# Redesigning a helical minibinder against NrdR

The target is NrdR, a bacterial transcriptional repressor that regulates ribonucleotide reductase genes. The site in question is a largely helical surface, with adjoining loops, in the C-terminal two-thirds of the chain.

Target sequence: MQCPNCGKTDSKVIDSRSIQDSSSIRRRRICSACNFRYTTYEYIVKYPIMVIKKNGDREEYDRKKIEQSFRIACNKRPIAEVIIQESIAIIEDTILDSSKMEIASEQIGEMIMRELKKIDNIAYIRFASVYREFKDIGEFQAHIRDLNNL

The starting binder has 66 residues and three helices: NKKKKIKKRVKKIKKIILKVVFKYLKRPRKKGKGNPKKQKKVKKILQELLDSILSGDLEELIEFLL

Modelled complex:
């Protein structure tokens, strides 16, 4: 840390305080060479997780997009909001725990489908029909047969 | 062009779903030996899916996801 007065790197921390609910630290420092007093801030840098879309475009991961996917898929369905929020939390925890800085949108879509299948058959089929782009009637019938085995 | 692709995809998905739903709702299997409780559950699911298609919810989902 260069002293802003003399440019030397030898300094002593004389006070530290947590601020912003412990997300930042304010430190008061004194230069050992010239006794100049100055203040530094330390804060956590979070690297954004990038979502790679099917067309190759990149965008920042945004929980609100997962929330909106659930709201549209579950529209007019008798599903408690707490169930939706628990499912979103499971997906978000999986993404954040991966230690990867990038994730394919296809992986997120599969996570959403997995959670919707537990919650509601209609919401699941709505999302799956769009996400998988059913190629023929046989593929759609296979999904209907899977629901029968519940 | 994006809107045009979305509308074309919506029409394709609706056509596939409707074809399957009407097949199951209009023509019960002639063998008639399926589990009655399972058949009722499947018919209910298919009816709810048909209602969802008519409400336009699928269009909104496609626009958001694409």
């Amino acid at each position: 840390m260069q002293c802003p007065n003399c440019g030397k790197t030898d300094s002593k921390v004389i006070d530290s305080r947590s601020i912003q609910d412990s997300s930042s630290i304010r430190r008061r420092r004194i230069c050992s060479a010239c006794n100049f007093r100055y203040t530094t801030y330390e804060y956590i840098v979070k690297y954004p997780i990038m979502v790679i879309k099917k067309n190759g475009d990149r965008e920042e991961y945004d929980r609100k997009k997962i929330e909106q996917s659930f709201r549209i898929a579950c529209n007019k369905r008798p599903i408690a909001e707490v169930i939706i929020q628990e499912s979103i939390a499971i997906i978000e925890d999986t993404i954040l725990d991966s230690s990867k800085m990038e994730i394919a949108s296809e992986q997120i879509g599969e996570m959403i489908m997995r959670e919707l299948k537990k919650i509601d058959n209609i919401a699941y089929i709505r999302f799956a029909s769009v996400y998988r782009e059913f190629k023929d009637i046989g593929e759609f019938q296979a999904h209907i047969r899977d629901l029968n085995n519940l | 062009n994006k809107k045009k692709k979305i509308k074309k995809r919506v029409k394709k998905i609706k056509k596939i779903i409707l074809k399957v739903v009407f097949k199951y709702l209009k023509r019960p299997r002639k063998k008639g030996k399926g589990n009655p409780k399972k058949q009722k559950k499947v018919k209910k699911i298919l009816q709810e899916l048909l209602d969802s298609i008519l409400s336009g919810d699928l269009e909104e989902l496609i626009e958001f996801l694409l």

All structures and outcomes here are computed, with each binding change reflecting how a structure prediction rates that variant's interface, and nothing is measured. Each mutant is built on the best design so far, the baseline, and compared with it. Every change is to a binder residue.

## 1. Ser52 to Asn, Phe64 to Ile

These positions lie in helices 2 and 3. The starting binder cannot be placed reliably on the target, so neither has known partners. As far as predicted binding goes, the pair is neutral, and the baseline stays. The mutant does get a placement, with Asn52 against target Ile122 and Ile64 against target Lys65 and Gln68, but this brings no clear advantage.

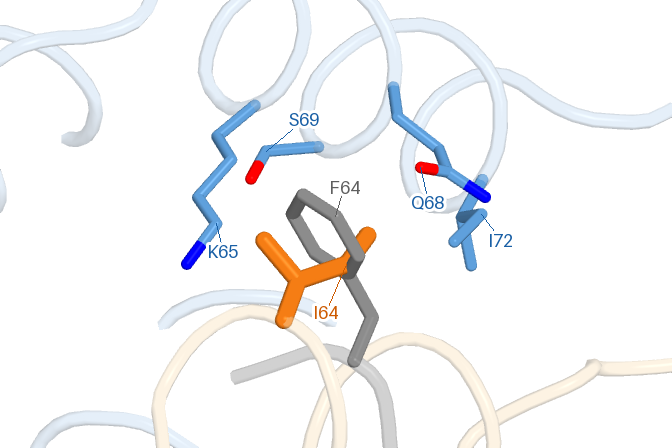
Phe64 to Ile near target Lys65, Gln68, Ser69 and Ile72, with the old side chain gray, the new one orange and target residues blue. In every panel, a dashed line is a polar contact in that particular model; the text goes by what most predictions agree on, which may be fewer bonds.

## 2. Lys12 to Thr, Leu49 to Phe, Leu65 to Met

Each helix gets one change, again with no old contacts to go on. Relative to the baseline, modelled binding is about the same, and nothing is kept. This mutant has no dependable placement either, so it says little about these side chains.

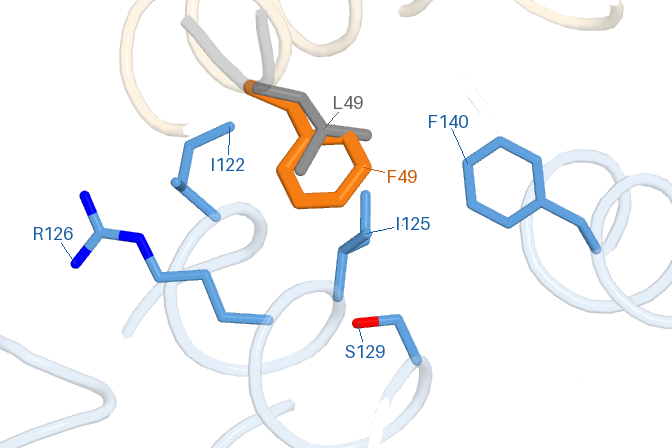
Leu49 to Phe, with target Ile122, Ile125, Arg126 and Phe140.

## 3. Arg9 to Glu, Glu48 to Tyr, Leu61 to Ile

Helix 1 has a charge reversed, helix 2 loses an acid and helix 3 gains a beta-branched residue, all without known partners. The combination weakens predicted binding and is dropped. The binding geometry remains uncertain, so contacts cannot explain why.

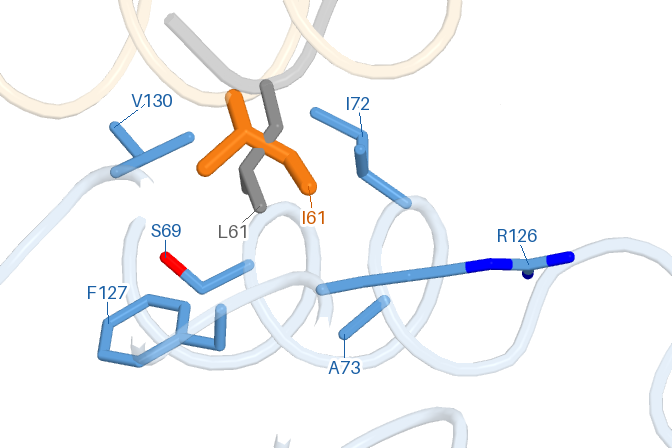
Leu61 to Ile, with target Ser69, Ile72, Phe127 and Val130.

## 4. Glu60 to Arg, Phe64 to Ile, Leu66 to Met

Two changes fall in helix 3 and one on the tail, where the start offers no reliable contacts. For predicted binding, the set is beneficial and becomes the baseline.

The binder now has a defined position: Arg60 rests on target Ile72, Ile64 meets target Lys65 and Gln68, and Met66 grazes target Lys53. Arginine's long aliphatic stem plausibly suits the isoleucine. Ile64 brought no gain alongside Asn52 in mutant 1, so it cannot simply take the credit.

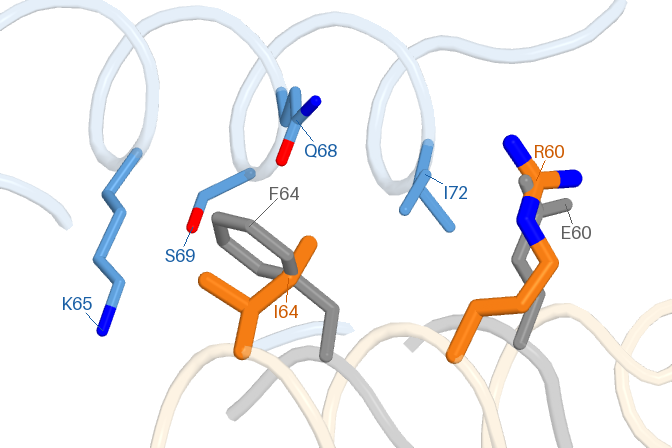
Phe64 to Ile and Glu60 to Arg, with target Lys65, Gln68, Ser69 and Ile72.

## 5. Ile16 to Ala, Ile17 to Pro, Glu48 to Gln

Both helix 1 isoleucines lean on target Phe140. Glu48 forms salt bridges with target Arg77 and Arg126 and touches target Ile122. Against the baseline, computed binding deteriorates, and the changes are discarded.

The placement becomes unreliable. Any of the three could contribute: alanine removes hydrophobic surface, proline disrupts helical hydrogen bonding, and glutamine cannot form salt bridges.

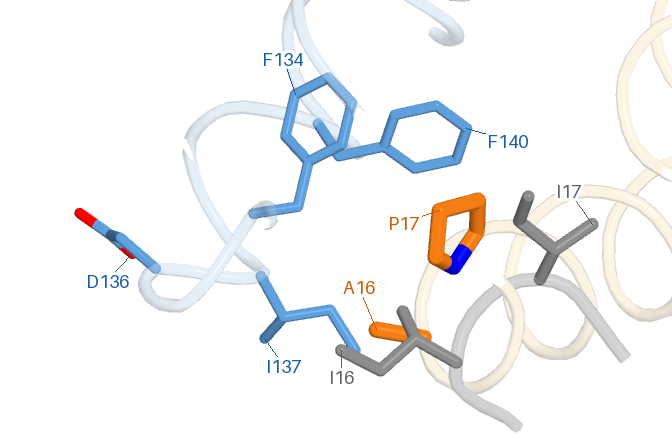
Ile16 to Ala and Ile17 to Pro, with target Phe134, Ile137 and Phe140.

## 6. Lys41 to Tyr, Val42 to Ile

In helix 2, Lys41 lies against target Asn148 and Val42 against target Ile144. The pair strengthens predicted binding, and both changes carry forward.

Tyr41 keeps its contact and adds a hydrogen bond to target Asn121, while Ile42 stays on target Ile144. A rigid ring with a polar tip and a slightly larger hydrophobe may both fit better here. Elsewhere, binder Ile64 takes over from Arg60 in packing against target Ile72.

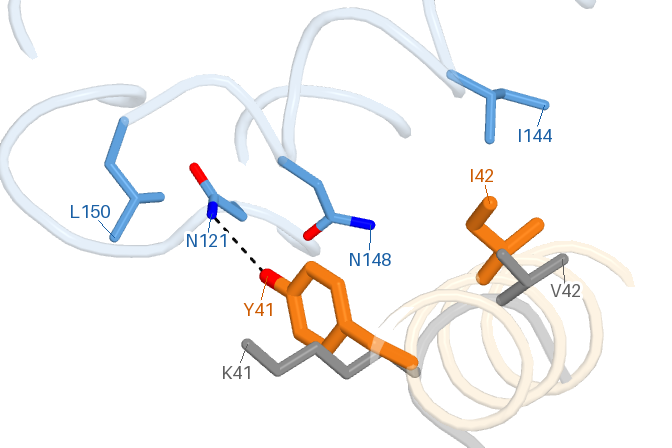
Lys41 to Tyr and Val42 to Ile, with target Asn121, Ile144 and Asn148.

## 7. Ile13 to Met, Tyr24 to Phe, Arg60 to Met

All three old contacts are light: Ile13 with target Ser129 and Val130, Tyr24 with target Gln141 and Arg145, and Arg60 with target Ile72. In terms of modelled binding, the changes are neutral and are not adopted.

Both methionines settle more firmly against those same partners, while Phe24 has no lasting contact. Closer packing does not automatically improve the prediction.

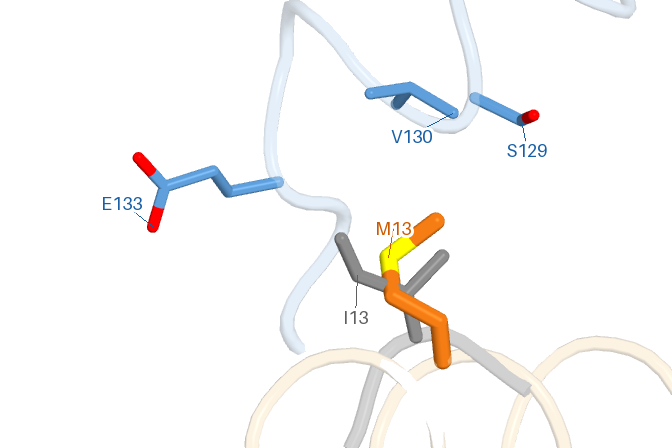
Ile13 to Met, with target Ser129, Val130 and Glu133.

## 8. Glu48 to Arg, Met66 to Trp

Glu48 pairs with target Arg77 and Arg126, and Met66 only brushes target Lys53. Compared with the baseline, predicted binding deteriorates, so neither change stays.

Arg48 still touches target Ile122 but loses the salt bridges and puts positive charge beside target Arg77. That is the likeliest cost, although Trp66 also alters the tail, reaching target Lys54 and Glu133, and binder Leu65 leaves target Val130.

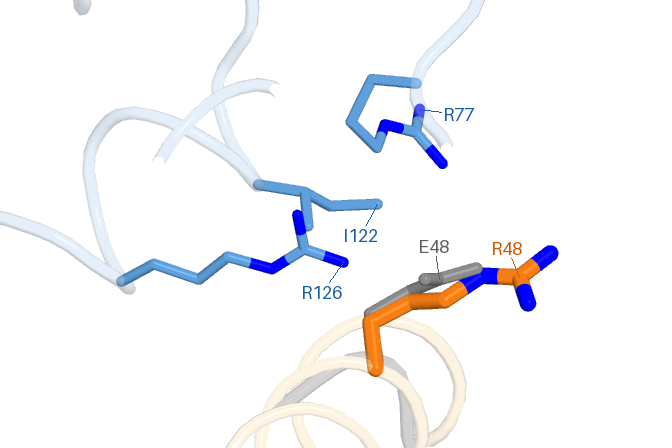
Glu48 to Arg, with target Arg77, Ile122 and Arg126.

## 9. Ile42 to Ala, Ser52 to Tyr, Ile62 to Phe

Ile42 contacts target Ile144, Ser52 hydrogen-bonds to target Arg126, and Ile62 contacts target Val130. These changes leave predicted binding about where it was, and the baseline holds.

Ala42 gives up its packing. Tyr52 lies along target Arg126 and hydrogen-bonds to its backbone and to target Ser129, while Phe62 extends to target Glu133. Gains and losses may cancel.

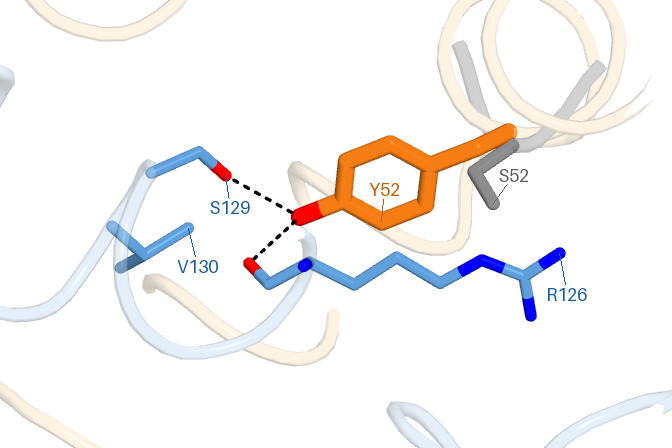
Ser52 to Tyr, with target Arg126, Ser129 and Val130.

## 10. Ile42 to Thr, Arg60 to Lys

Ile42 sits on target Ile144, and Arg60 skims target Ile72. As far as computed binding goes, the pair is detrimental and is left behind.

Thr42 trades hydrophobic packing for a hydrogen bond to target Asn148, and Lys60 packs against target Ile72. The trade at 42 may be a poor one, but alanine was tolerated there in different company, so lost bulk is not a sufficient explanation.

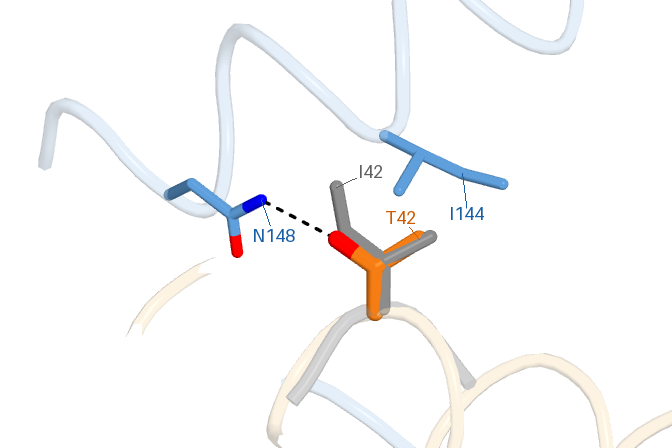
Ile42 to Thr, with target Ile144 and Asn148.

## 11. Ile17 to His, Tyr24 to Ser

In helix 1, Ile17 rests on target Phe140, and Tyr24 just reaches target Gln141 and Arg145. Relative to the baseline, modelled binding declines, and the mutant is set aside.

No trustworthy placement remains. As in mutant 5, this suggests that position 17 needs a helix-compatible hydrophobe, though losing the ring at 24 could also matter.

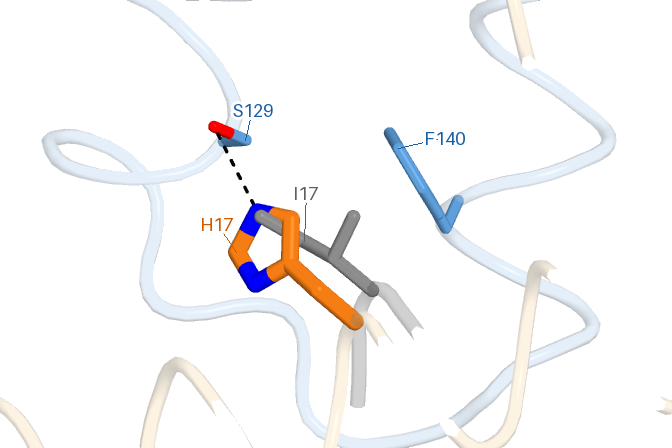
Ile17 to His, with target Ser129 and Phe140.

## 12. Val20 to Leu, Leu49 to Phe, Leu61 to Ala

Val20 contacts target Ile137, Phe140 and Gln141; Leu49 contacts target Ile125, Arg126 and Phe140; and Leu61 contacts target Ser69, Phe127 and Val130. The combination greatly weakens predicted binding and is rejected.

The binder loses its defined position. Larger residues at 20 and 49 may crowd the interface, while Ala61 probably leaves a cavity. These effects cannot be separated.

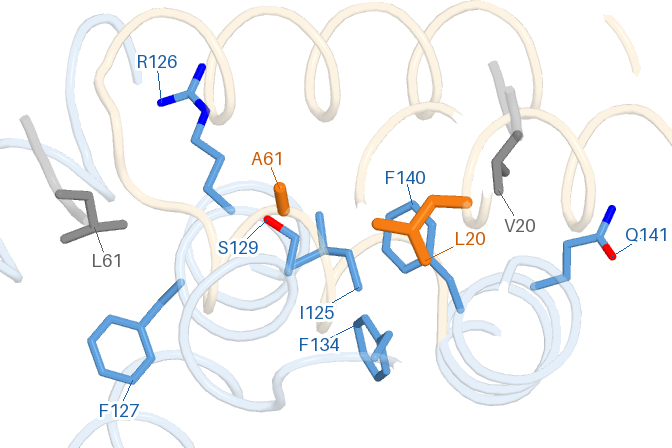
Val20 to Leu and Leu61 to Ala, overlaid on the baseline's pose, with target Ile125, Phe127, Phe140 and Gln141.

## 13. Val10 to Met, Asp57 to Arg

Val10 has no regular target partner. Asp57, in helix 3, touches target Ile72 and hydrogen-bonds to target Asn75. For predicted binding, the pair is beneficial, making this the baseline.

Arg57 keeps both interactions and adds packing on target Asn75 and Arg126, and binder Leu58 now reaches that arginine too. The extra reach may outweigh the like charges of target Lys76 and Arg126, and the lost salt bridge between binder Glu48 and target Arg77. Met10 makes no steady contact but could act indirectly.

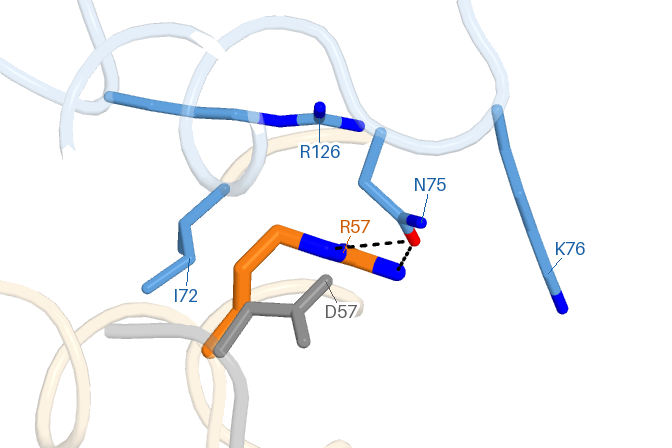
Asp57 to Arg, with target Ile72, Asn75, Lys76 and Arg126.

## 14. Ile13 to Asp, Ile45 to Ser

Ile13 packs against target Val130, while Ile45 lightly touches target Ile122, Ile125 and Leu147. Against the baseline, computed binding deteriorates, and both isoleucines stay.

Asp13 makes only glancing contacts, including one with acidic target Glu133. Ser45 hydrogen-bonds to target Arg77 and meets target Ile122. Binder Arg9 loses its salt bridge to target Glu133, and binder Tyr41 its hydrogen bond to target Asn121. Small polar groups probably suit these hydrophobic surroundings poorly.

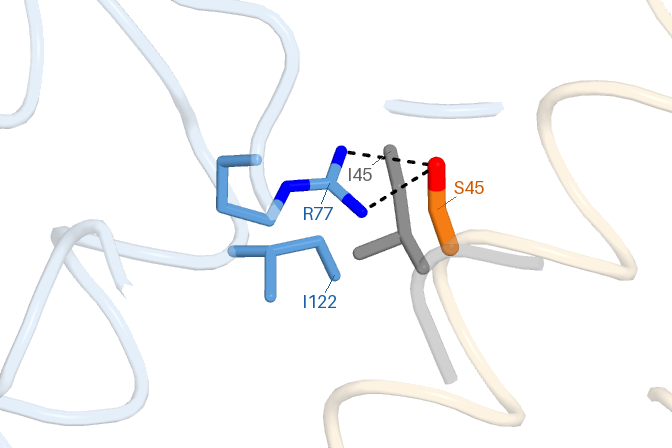
Ile45 to Ser, with the baseline overlaid on the mutant's pose and target Arg77 and Ile122 drawn.

## 15. Lys38 to Gly, Leu58 to Asn

Lys38, in helix 2, meets target Leu150. Leu58, in helix 3, lies against target Arg126 and Val130. The pair sharply weakens predicted binding and goes no further.

The mutant cannot be docked with confidence. Glycine may loosen its helix, and asparagine is a poor substitute for leucine on a nonpolar surface.

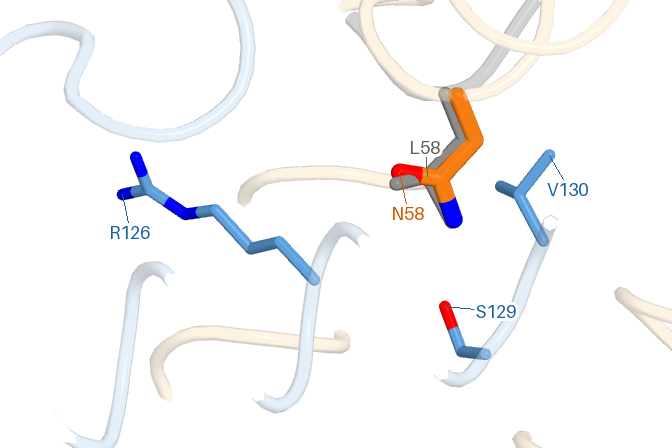
Leu58 to Asn, with target Arg126, Ser129 and Val130.

## 16. Ile13 to Thr, Arg57 to Gln, Leu58 to His

Ile13 and Leu58 share target Val130, with Leu58 also on target Arg126. Arg57 spans target Ile72, Asn75 and Arg126. Where modelled binding is concerned, the set is detrimental and is not retained.

Thr13 merely grazes target Ser129, and Gln57 keeps only its packing on target Asn75. His58 stays on target Val130 and hydrogen-bonds to target Ser129. That bond and the relief of charge repulsion apparently do not repay the lost packing.

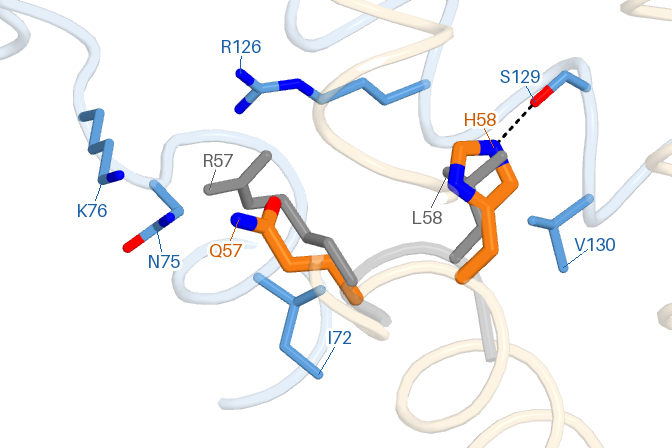
Arg57 to Gln and Leu58 to His, with target Ile72, Asn75, Arg126, Ser129 and Val130.

## 17. Ile16 to Met, Glu48 to Asp, Leu65 to Ile

Ile16 contacts target Phe134 and Phe140. Glu48 touches target Ile122 and pairs with target Arg126. Leu65 packs on target Phe127, Val130 and Tyr131, with a backbone hydrogen bond to target Lys53. Relative to the baseline, predicted binding improves, and all three changes are kept.

Each replacement has the same partners as before, so these contacts do not explain the gain. A subtle reseating may help: binder Lys38, Lys44 and Ile45 gain packing on target Arg145, Ile122 and Ile144 respectively, although binder Leu49 and Ser52 let go of target Arg126.

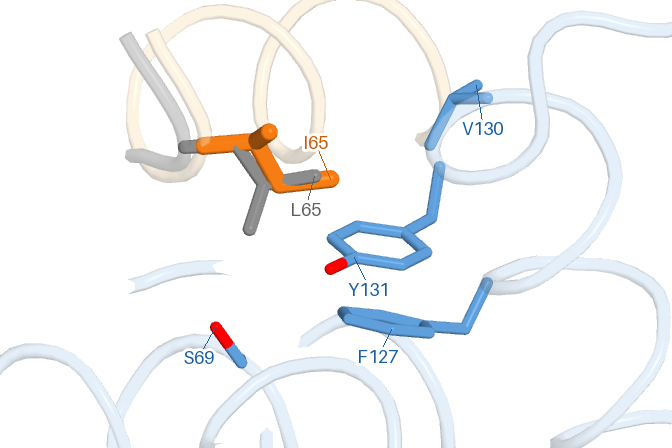
Leu65 to Ile, with target Ser69, Phe127, Val130 and Tyr131.

## 18. Lys19 to Arg, Leu46 to Gly

Lys19 lies on target Ile137, and Leu46 makes a marginal contact with target Ile144. The pair weakens computed binding, so the baseline stands.

Arg19 preserves its contact, while Gly46 has none that lasts. With so little altered at the interface, a less stable helix 2 is a reasonable guess.

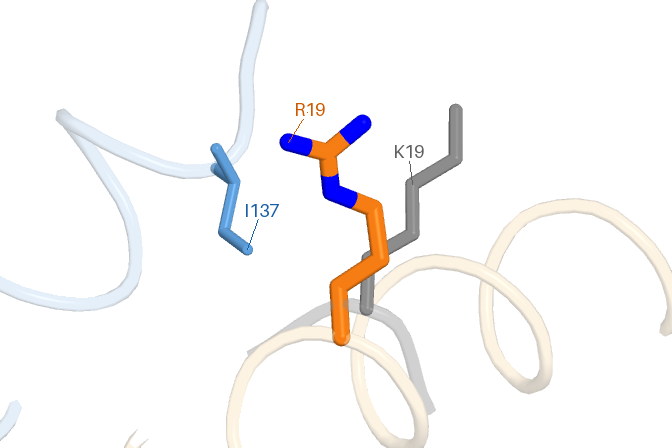
Lys19 to Arg, with target Ile137.

## 19. Met16 to Val, Ile62 to Glu, Ile64 to Glu

Met16 rests on target Phe134 and Phe140, Ile62 on target Val130, and Ile64 on target Lys65 and Gln68. As far as predicted binding goes, the set is strongly detrimental and is discarded.

Val16 has only faint contacts and no longer reaches target Phe140. Glu62 remains against target Val130, Glu64 shifts to target Gln68 and Ser69, and binder Leu61 slips off target Val130. Charge beside a hydrophobic patch and a shorter side chain at 16 could both be costly.

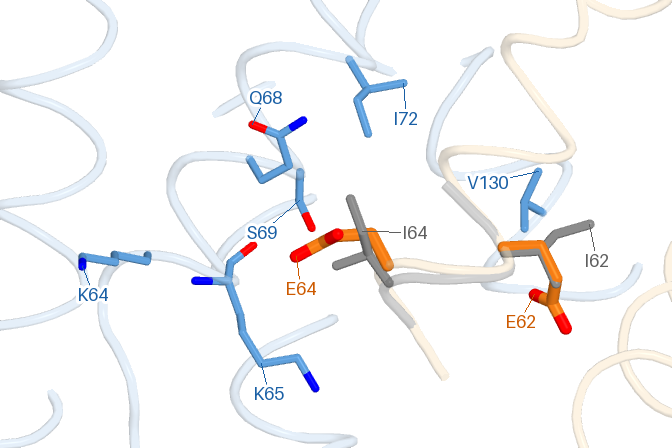
Ile64 to Glu and Ile62 to Glu, with target Lys65, Gln68, Ser69, Ile72 and Val130.

## The overall best design and what NrdR favors

The best design is mutant 17, which also carries the changes from mutants 4, 6 and 13. It has a confidently modelled interface and far better predicted binding than the start.

Its sequence: NKKKKIKKRMKKIKKMILKVVFKYLKRPRKKGKGNPKKQKYIKKILQDLLDSILSGRLERLIEIIM

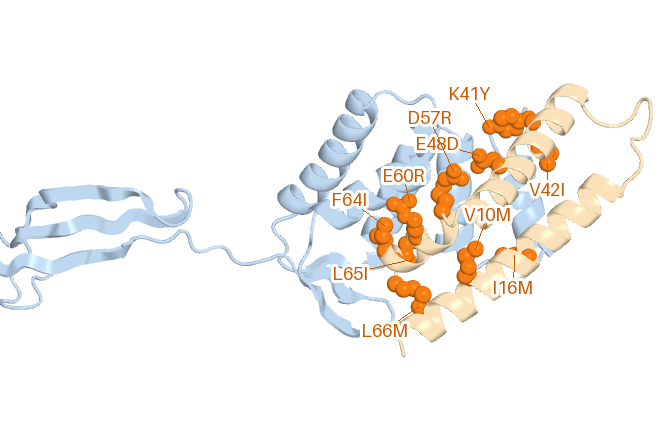
The complete complex, with the target pale blue, the binder pale orange and side chains that differ from the start as orange spheres.

The changes came in groups, so individual preferences are inferences. The predictions favor a mostly hydrophobic face across all three helices. In helix 1, binder Ile13 covers target Val130, while Met16, Ile17 and Val20 surround target Phe140. In helix 2, binder Ile42, Ile45 and Leu49 cover target Ile125 and Ile144. In helix 3, binder Leu58, Leu61, Ile62 and Ile65 gather around target Val130, the nearby target Phe127 meets Leu61 and Ile65, and binder Ile64 lies against target Lys65 and Gln68.

Around that face, the predictions favor a few well-placed polar groups on the binder: Arg9 for target Glu133, Tyr41 for target Asn121, an acid at 48 for target Arg126, and a long arginine at 57 for target Ile72 and Asn75.

They disfavor designs with polar or charged replacements in the hydrophobic face, positive charge at 48, glycine or proline within the helices, or simultaneous size changes at 20, 49 and 61. For this target, the predictions favor keeping the packing intact over trading it for a new hydrogen bond.